A lone phenylalanine is the only aromatic residue at this site on single-stranded DNA-binding protein. It sits on a helix, beside a leucine-rich strand and among several charged side chains. The binder is a 124-residue nanobody. All structures and binding effects described here are computed rather than measured.

Target sequence: MSTIKNHVQLIGNVGQKPIITNLENDKKVARLSLATNENYKNNKGEKQTDTNWHSIVAWGKIEGIIEEFVYQGKKIGIAGKLKTRNYESKGGEKQYVTEIIVNEILLLKGNSNK

Starting nanobody: EVQLVESGGGLVQPGGSLRLSCAASGRTDGIFRMGWYRQAPGKGRELVAGIRASGRPTGYADSVKGRFTISRDNAKNTLYLQMNSLRPEDTAVYYCAFEKLEDYDDYYKIDDYWGQGTLVTVSS

Numbering is sequential along each chain, with no antibody scheme. Mutations are always in the binder, and each candidate is built from and compared with the running best.

## Candidate 1: R52Y and L101F

In CDR2, R52 forms salt bridges with target E67 and E68 and lies near target K28. In CDR3, L101 rests against target F69. The predicted interface with both mutations is worse than that of the starting design, which stays the running best. No reliable pose emerges. Losing the salt bridges may hurt, but the two mutations cannot be separated.

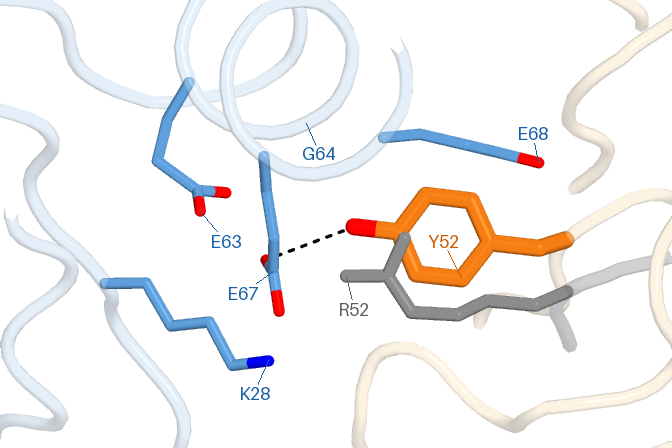
R52Y near target K28, E67 and E68, with the old side chain gray, the new one orange and target residues blue. Here and below, any dashes link polar atoms that lie close in one sampled model; the text goes by what most predictions agree on, which may be fewer bonds.

## Candidate 2: Y108G

Y108 in CDR3 makes a backbone-to-backbone hydrogen bond with target L107 and packs against target L107 and K109. The Y108G variant should bind less tightly than the running best. Its placement is uncertain. Glycine removes the ring and adds flexibility, which may loosen the backbone pairing.

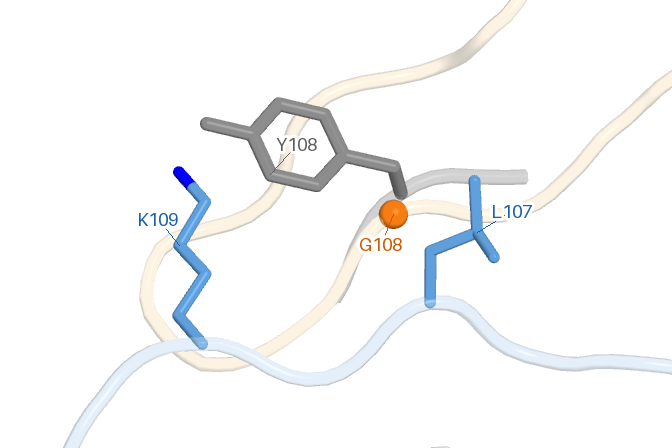
Y108G beside target L107 and K109.

## Candidate 3: R33Y and D112E

Both original residues engage target K61: R33 in CDR1 hydrogen-bonds to its backbone, and D112 in CDR3 pairs with its charge. Predicted binding is impaired, and the pair is dropped. There are no dependable contacts to inspect, though glutamate keeps the charge and R33Y is chemically the larger change.

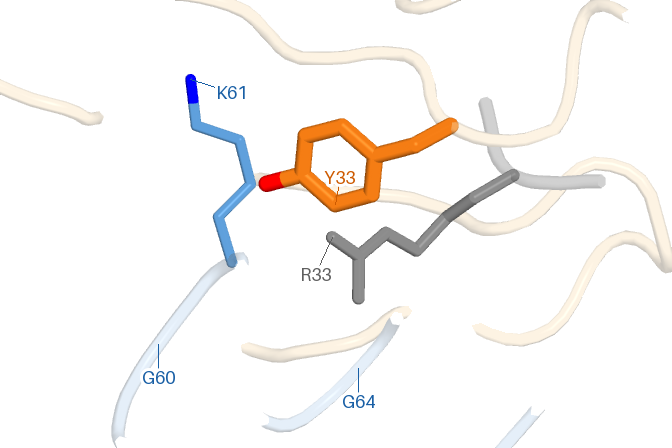
R33Y beside target G60, K61 and G64.

## Candidate 4: S54G and D111R

Neither S54 in CDR2 nor D111 in CDR3 touches the target consistently. With these mutations, the binder is expected to hold the target about as firmly, and the running best stays. The new residues make no lasting contact either, which may explain the tolerance, although binder R33 loses its hydrogen bond to target K61 and binder E99 its packing there.

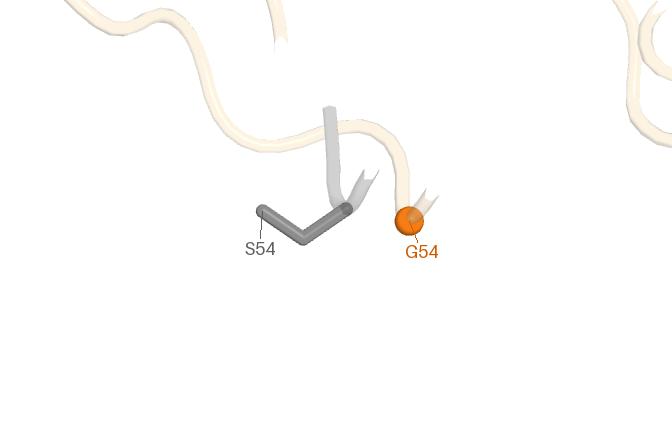
S54G, with no target residue close enough to draw.

## Candidate 5: E102R and D105G

In CDR3, E102 has no stable partner and D105 only grazes target K109. The modelled interface is better than that of the running best, so both mutations carry forward.

R102 also lacks a steady contact, but G105 makes a backbone hydrogen bond to target K109 as binder Y104 loses one. Binder I110 replaces L101 against target F69, and binder E99 stops packing against target K61. Glycine may let the loop settle differently, though the change in net charge could also contribute.

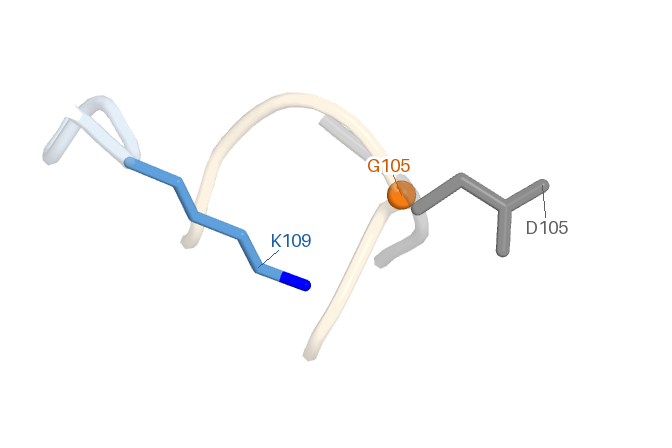
D105G beside target K109.

## Candidate 6: R33Y

Here R33, with its hydrogen bond to the backbone of target K61, changes alone. The variant should bind less tightly than the running best. No clear pose is found, but tyrosine probably cannot reproduce the bond made by the long, flexible arginine. R33Y could therefore account for the loss in candidate 3.

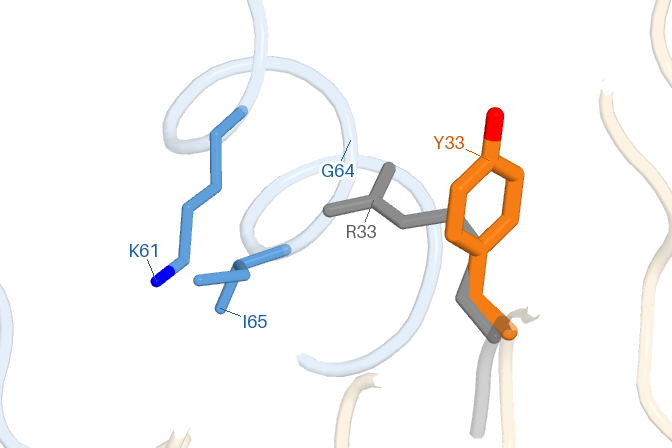
R33Y beside target K61, G64 and I65.

## Candidate 7: D103T and D106T

Both CDR3 aspartates hold target K109, D103 by a salt bridge and D106 backbone to backbone. Computed binding is severely impaired, and the pose is unresolved. Threonine cannot form the salt bridge, and its branching may strain the loop, but neither mutation is isolated.

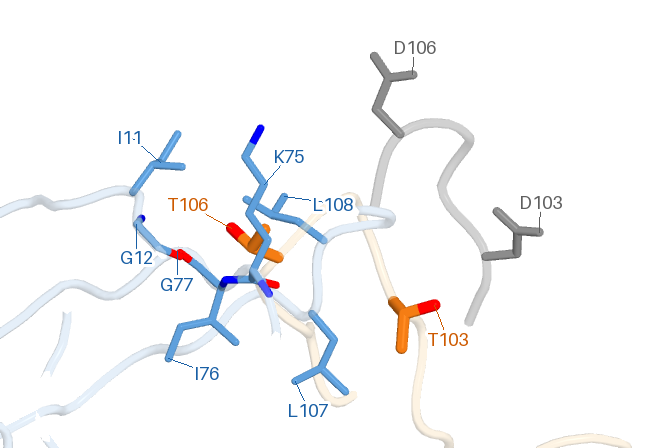
D103T and D106T laid onto the earlier design's pose, near target K75, I76, L107 and L108.

## Candidate 8: F32W

In the running best, F32 in CDR1 touches only target F69. With F32W, the binder is predicted to hold the target far more firmly, and this becomes the running best. W32 spreads across target G64, I65, E68 and F69, while binder L101 regains target F69. The larger ring likely covers more of the helix, helped by the room that target G64 leaves.

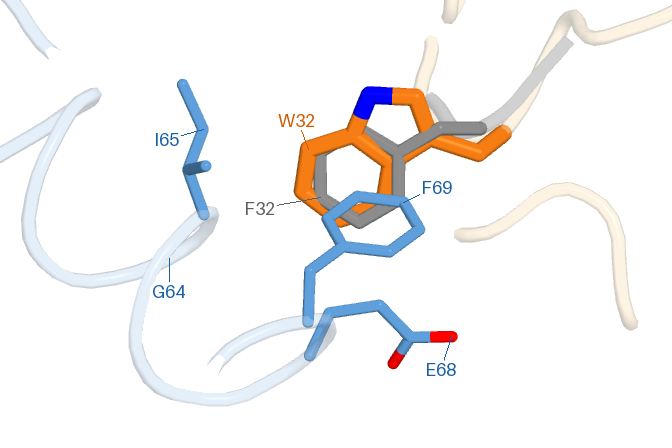
F32W beside target G64, I65, E68 and F69.

## Candidate 9: D112S

D112 in CDR3 forms a salt bridge with target K61. The predicted interface for D112S is worse than that of the running best. Serine still hydrogen-bonds to the lysine, but packing is lost between binder L101 and target F69, and between binder Y108 and target L107. A neutral hydrogen bond seems a poorer anchor than a charge pair.

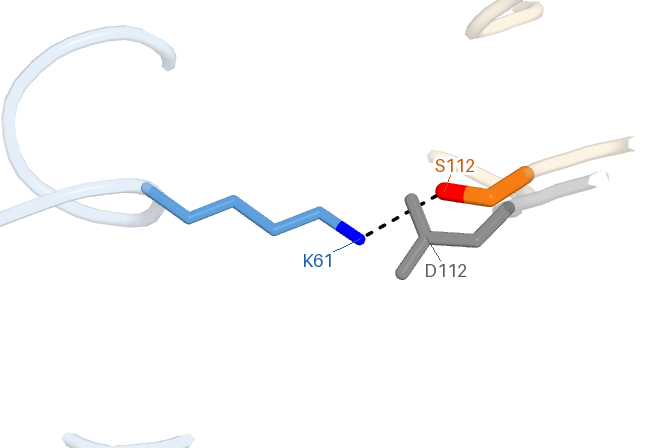
D112S beside target K61.

## Candidate 10: D103W

Binder D103 pairs with the positive charge of target K109. The D103W variant should bind less tightly than the running best. Tryptophan lies against the lysine, but binder G105, D106 and Y108 all lose their contacts with it. The salt bridge may hold that lysine in place for the rest of the loop.

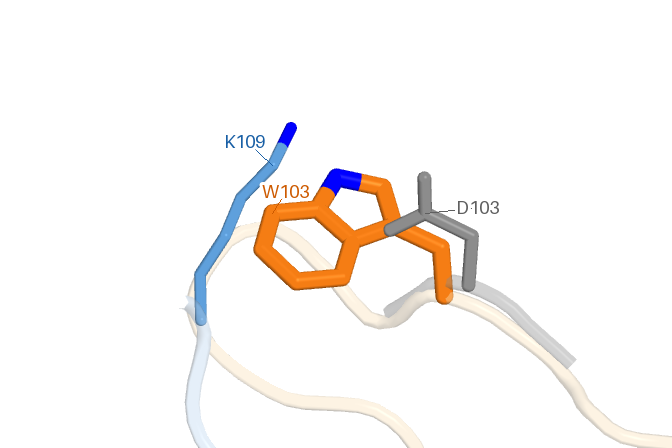
D103W beside target K109.

## Candidate 11: R33D and Y108R

Binder R33 bonds to the backbone of target K61, while binder Y108 lies against target L107 and K109. Binding is predicted to be greatly impaired. No trustworthy pose results. Aspartate cannot donate arginine's hydrogen bond, and Y108R brings a charge near a leucine, so either could be responsible.

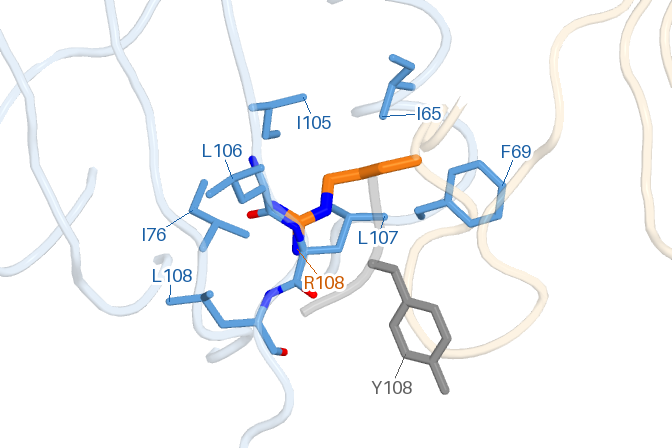
Y108R laid onto the earlier design's pose, near target I65, F69 and L107.

## Candidate 12: D106S and I110V

In CDR3, D106 pairs its backbone with that of target K109, and I110 contacts target I65 and F69. With both mutations, the binder is expected to hold the target more firmly, making this the running best. S106 keeps the backbone bond, which needs no acidic side chain, while V110 touches only target I65. These contacts do not explain the gain, and neither mutation can be credited alone.

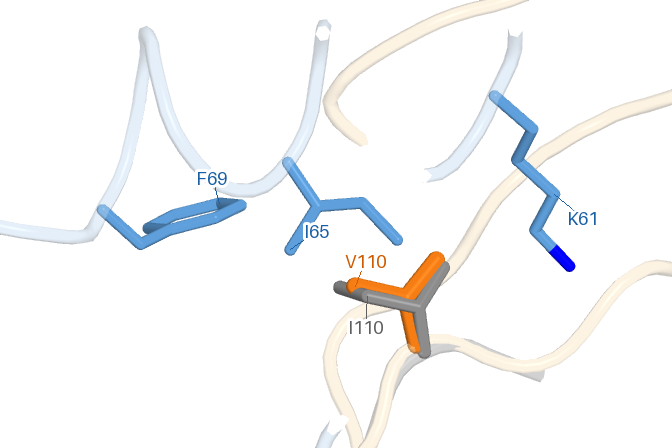
I110V near target K61, I65 and F69.

## Candidate 13: W32F and Y107F

Binder W32 now covers target I65, E68 and F69, and Y107 in CDR3 lies on target L106 and L108. The modelled interface is far worse than that of the running best. F107 keeps both leucines, but F32 loses target I65, while binder R52 gains a salt bridge to target E67. Candidate 8 points to the lost tryptophan as the likely cause, though the tyrosine hydroxyl may also matter.

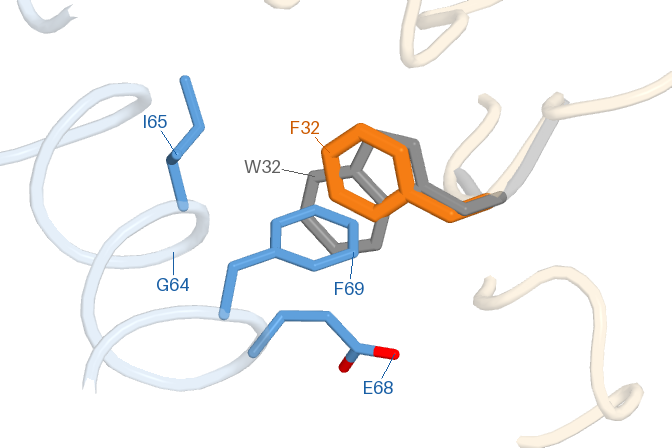
W32F beside target G64, I65, E68 and F69.

## Candidate 14: L101I and V110A

These CDR3 residues face the helix, L101 at target F69 and V110 at target I65. The variant should bind less tightly than the running best. Both contacts survive, leaving the loss unexplained. Alanine may bury too little surface, or isoleucine may fit the loop less well.

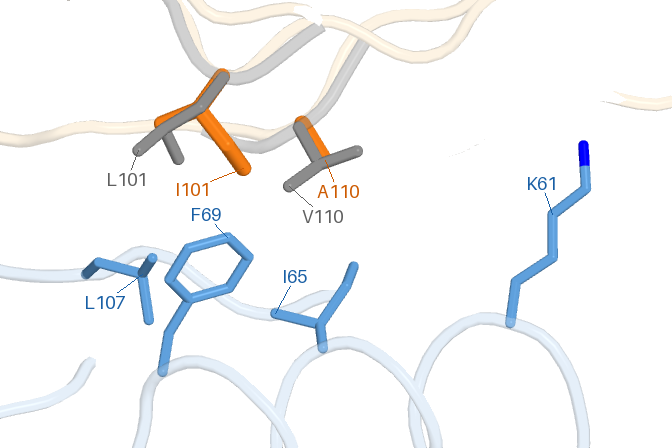
L101I and V110A near target K61, I65, F69 and L107.

## Candidate 15: D103I

Binder D103, the salt-bridge partner of target K109, becomes a branched hydrophobic residue. Predicted binding is sharply impaired, with no settled pose. Threonine, tryptophan and isoleucine all remove the charge here and all appear in poorer candidates, which suggests that the charge matters.

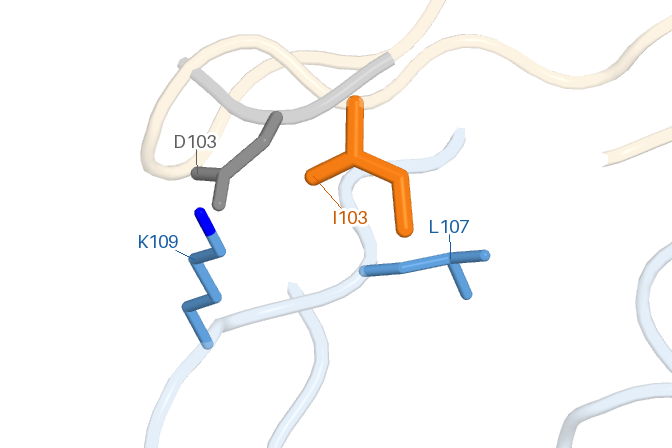
D103I near target L107 and K109.

## Candidate 16: G105Y and Y108E

Binder G105 hydrogen-bonds through its backbone to target K109, and binder Y108 contacts target L107 and K109. With these mutations, the binder is predicted to hold the target far less firmly. It cannot be placed with confidence. Tyrosine may crowd the loop at position 105, and glutamate probably cannot replace the ring's packing at 108.

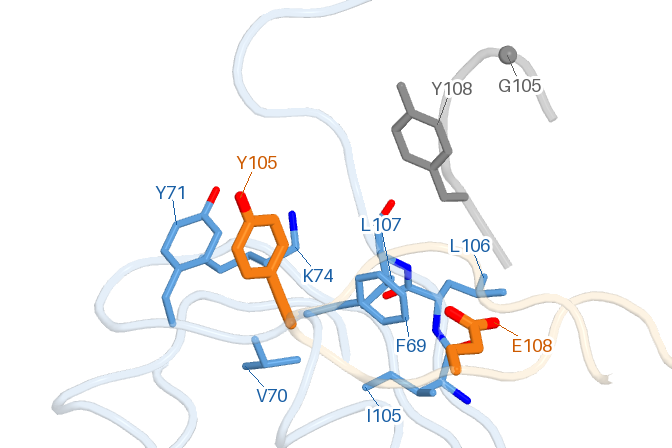
G105Y and Y108E laid onto the earlier design's pose, near target F69, Y71, K74 and L107.

## Candidate 17: R52L and Y107V

Binder R52 forms a salt bridge with target E68, and binder Y107 spans target L106 and L108. The computed interface is worse than that of the running best. L52 makes no lasting contact, V107 reaches only target L108, and binder R56 comes near the like charge of target K28. Any of these changes could contribute.

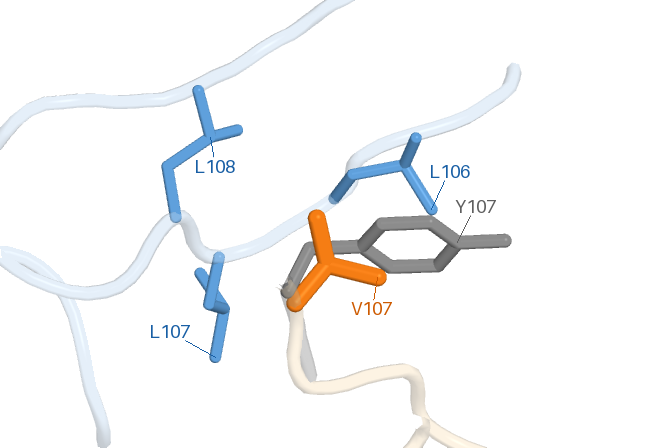
Y107V beside target L106, L107 and L108.

## Candidate 18: G105E and Y107R

Binder G105 bonds to target K109, while binder Y107 covers target L106 and L108. The variant should bind far less tightly than the running best. Its pose is too uncertain to interpret. Arginine may suit the leucines poorly, and glutamate may restrict a loop shape that glycine allows.

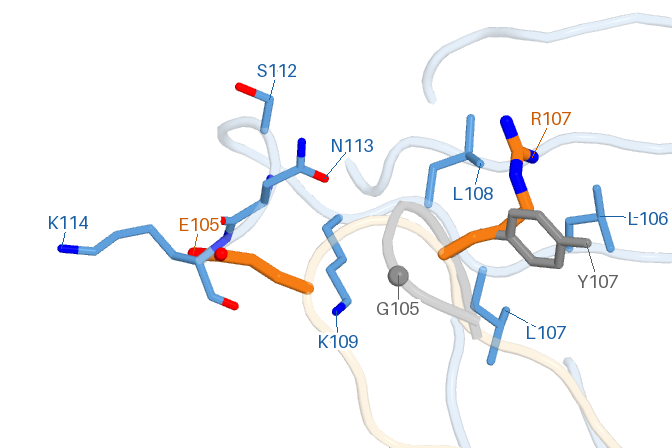
G105E and Y107R laid onto the earlier design's pose, near target L106, L107, L108 and K109.

## What the predictions favor

The overall best is candidate 12, which carries F32W, E102R, D105G, D106S and I110V. It is predicted to bind far better than the start, with a confidently modelled interface.

Final nanobody: EVQLVESGGGLVQPGGSLRLSCAASGRTDGIWRMGWYRQAPGKGRELVAGIRASGRPTGYADSVKGRFTISRDNAKNTLYLQMNSLRPEDTAVYYCAFEKLRDYGSYYKVDDYWGQGTLVTVSS

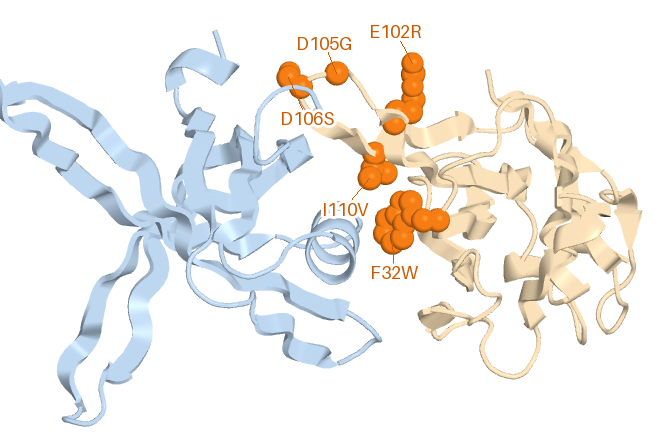
The final complex, with the target pale blue, the binder pale orange and side chains that differ from the start as orange spheres.

On the target helix, the predictions favor tryptophan at binder position 32, covering target I65, E68 and F69, with aliphatic support from binder L101 and V110. Charged residues surround this patch: binder R33 bonds to the backbone of target K61, binder D112 pairs with its side chain, and binder R52 pairs with target E68.

Along the target strand, they favor aromatic residues at binder positions 107 and 108 against the leucines, and an aspartate at 103 for target K109. Binder G105, S106 and Y108 add backbone hydrogen bonds. Salt bridges from binder K109 to target E104 and from binder K65 to target D26 are present but untested.

The predictions argue against neutralizing binder D103 or D112, shrinking W32, replacing R33 or removing the ring of Y108. On the weaker evidence of paired mutations, they also disfavor large side chains at binder position 105 and charges at 107 or 108.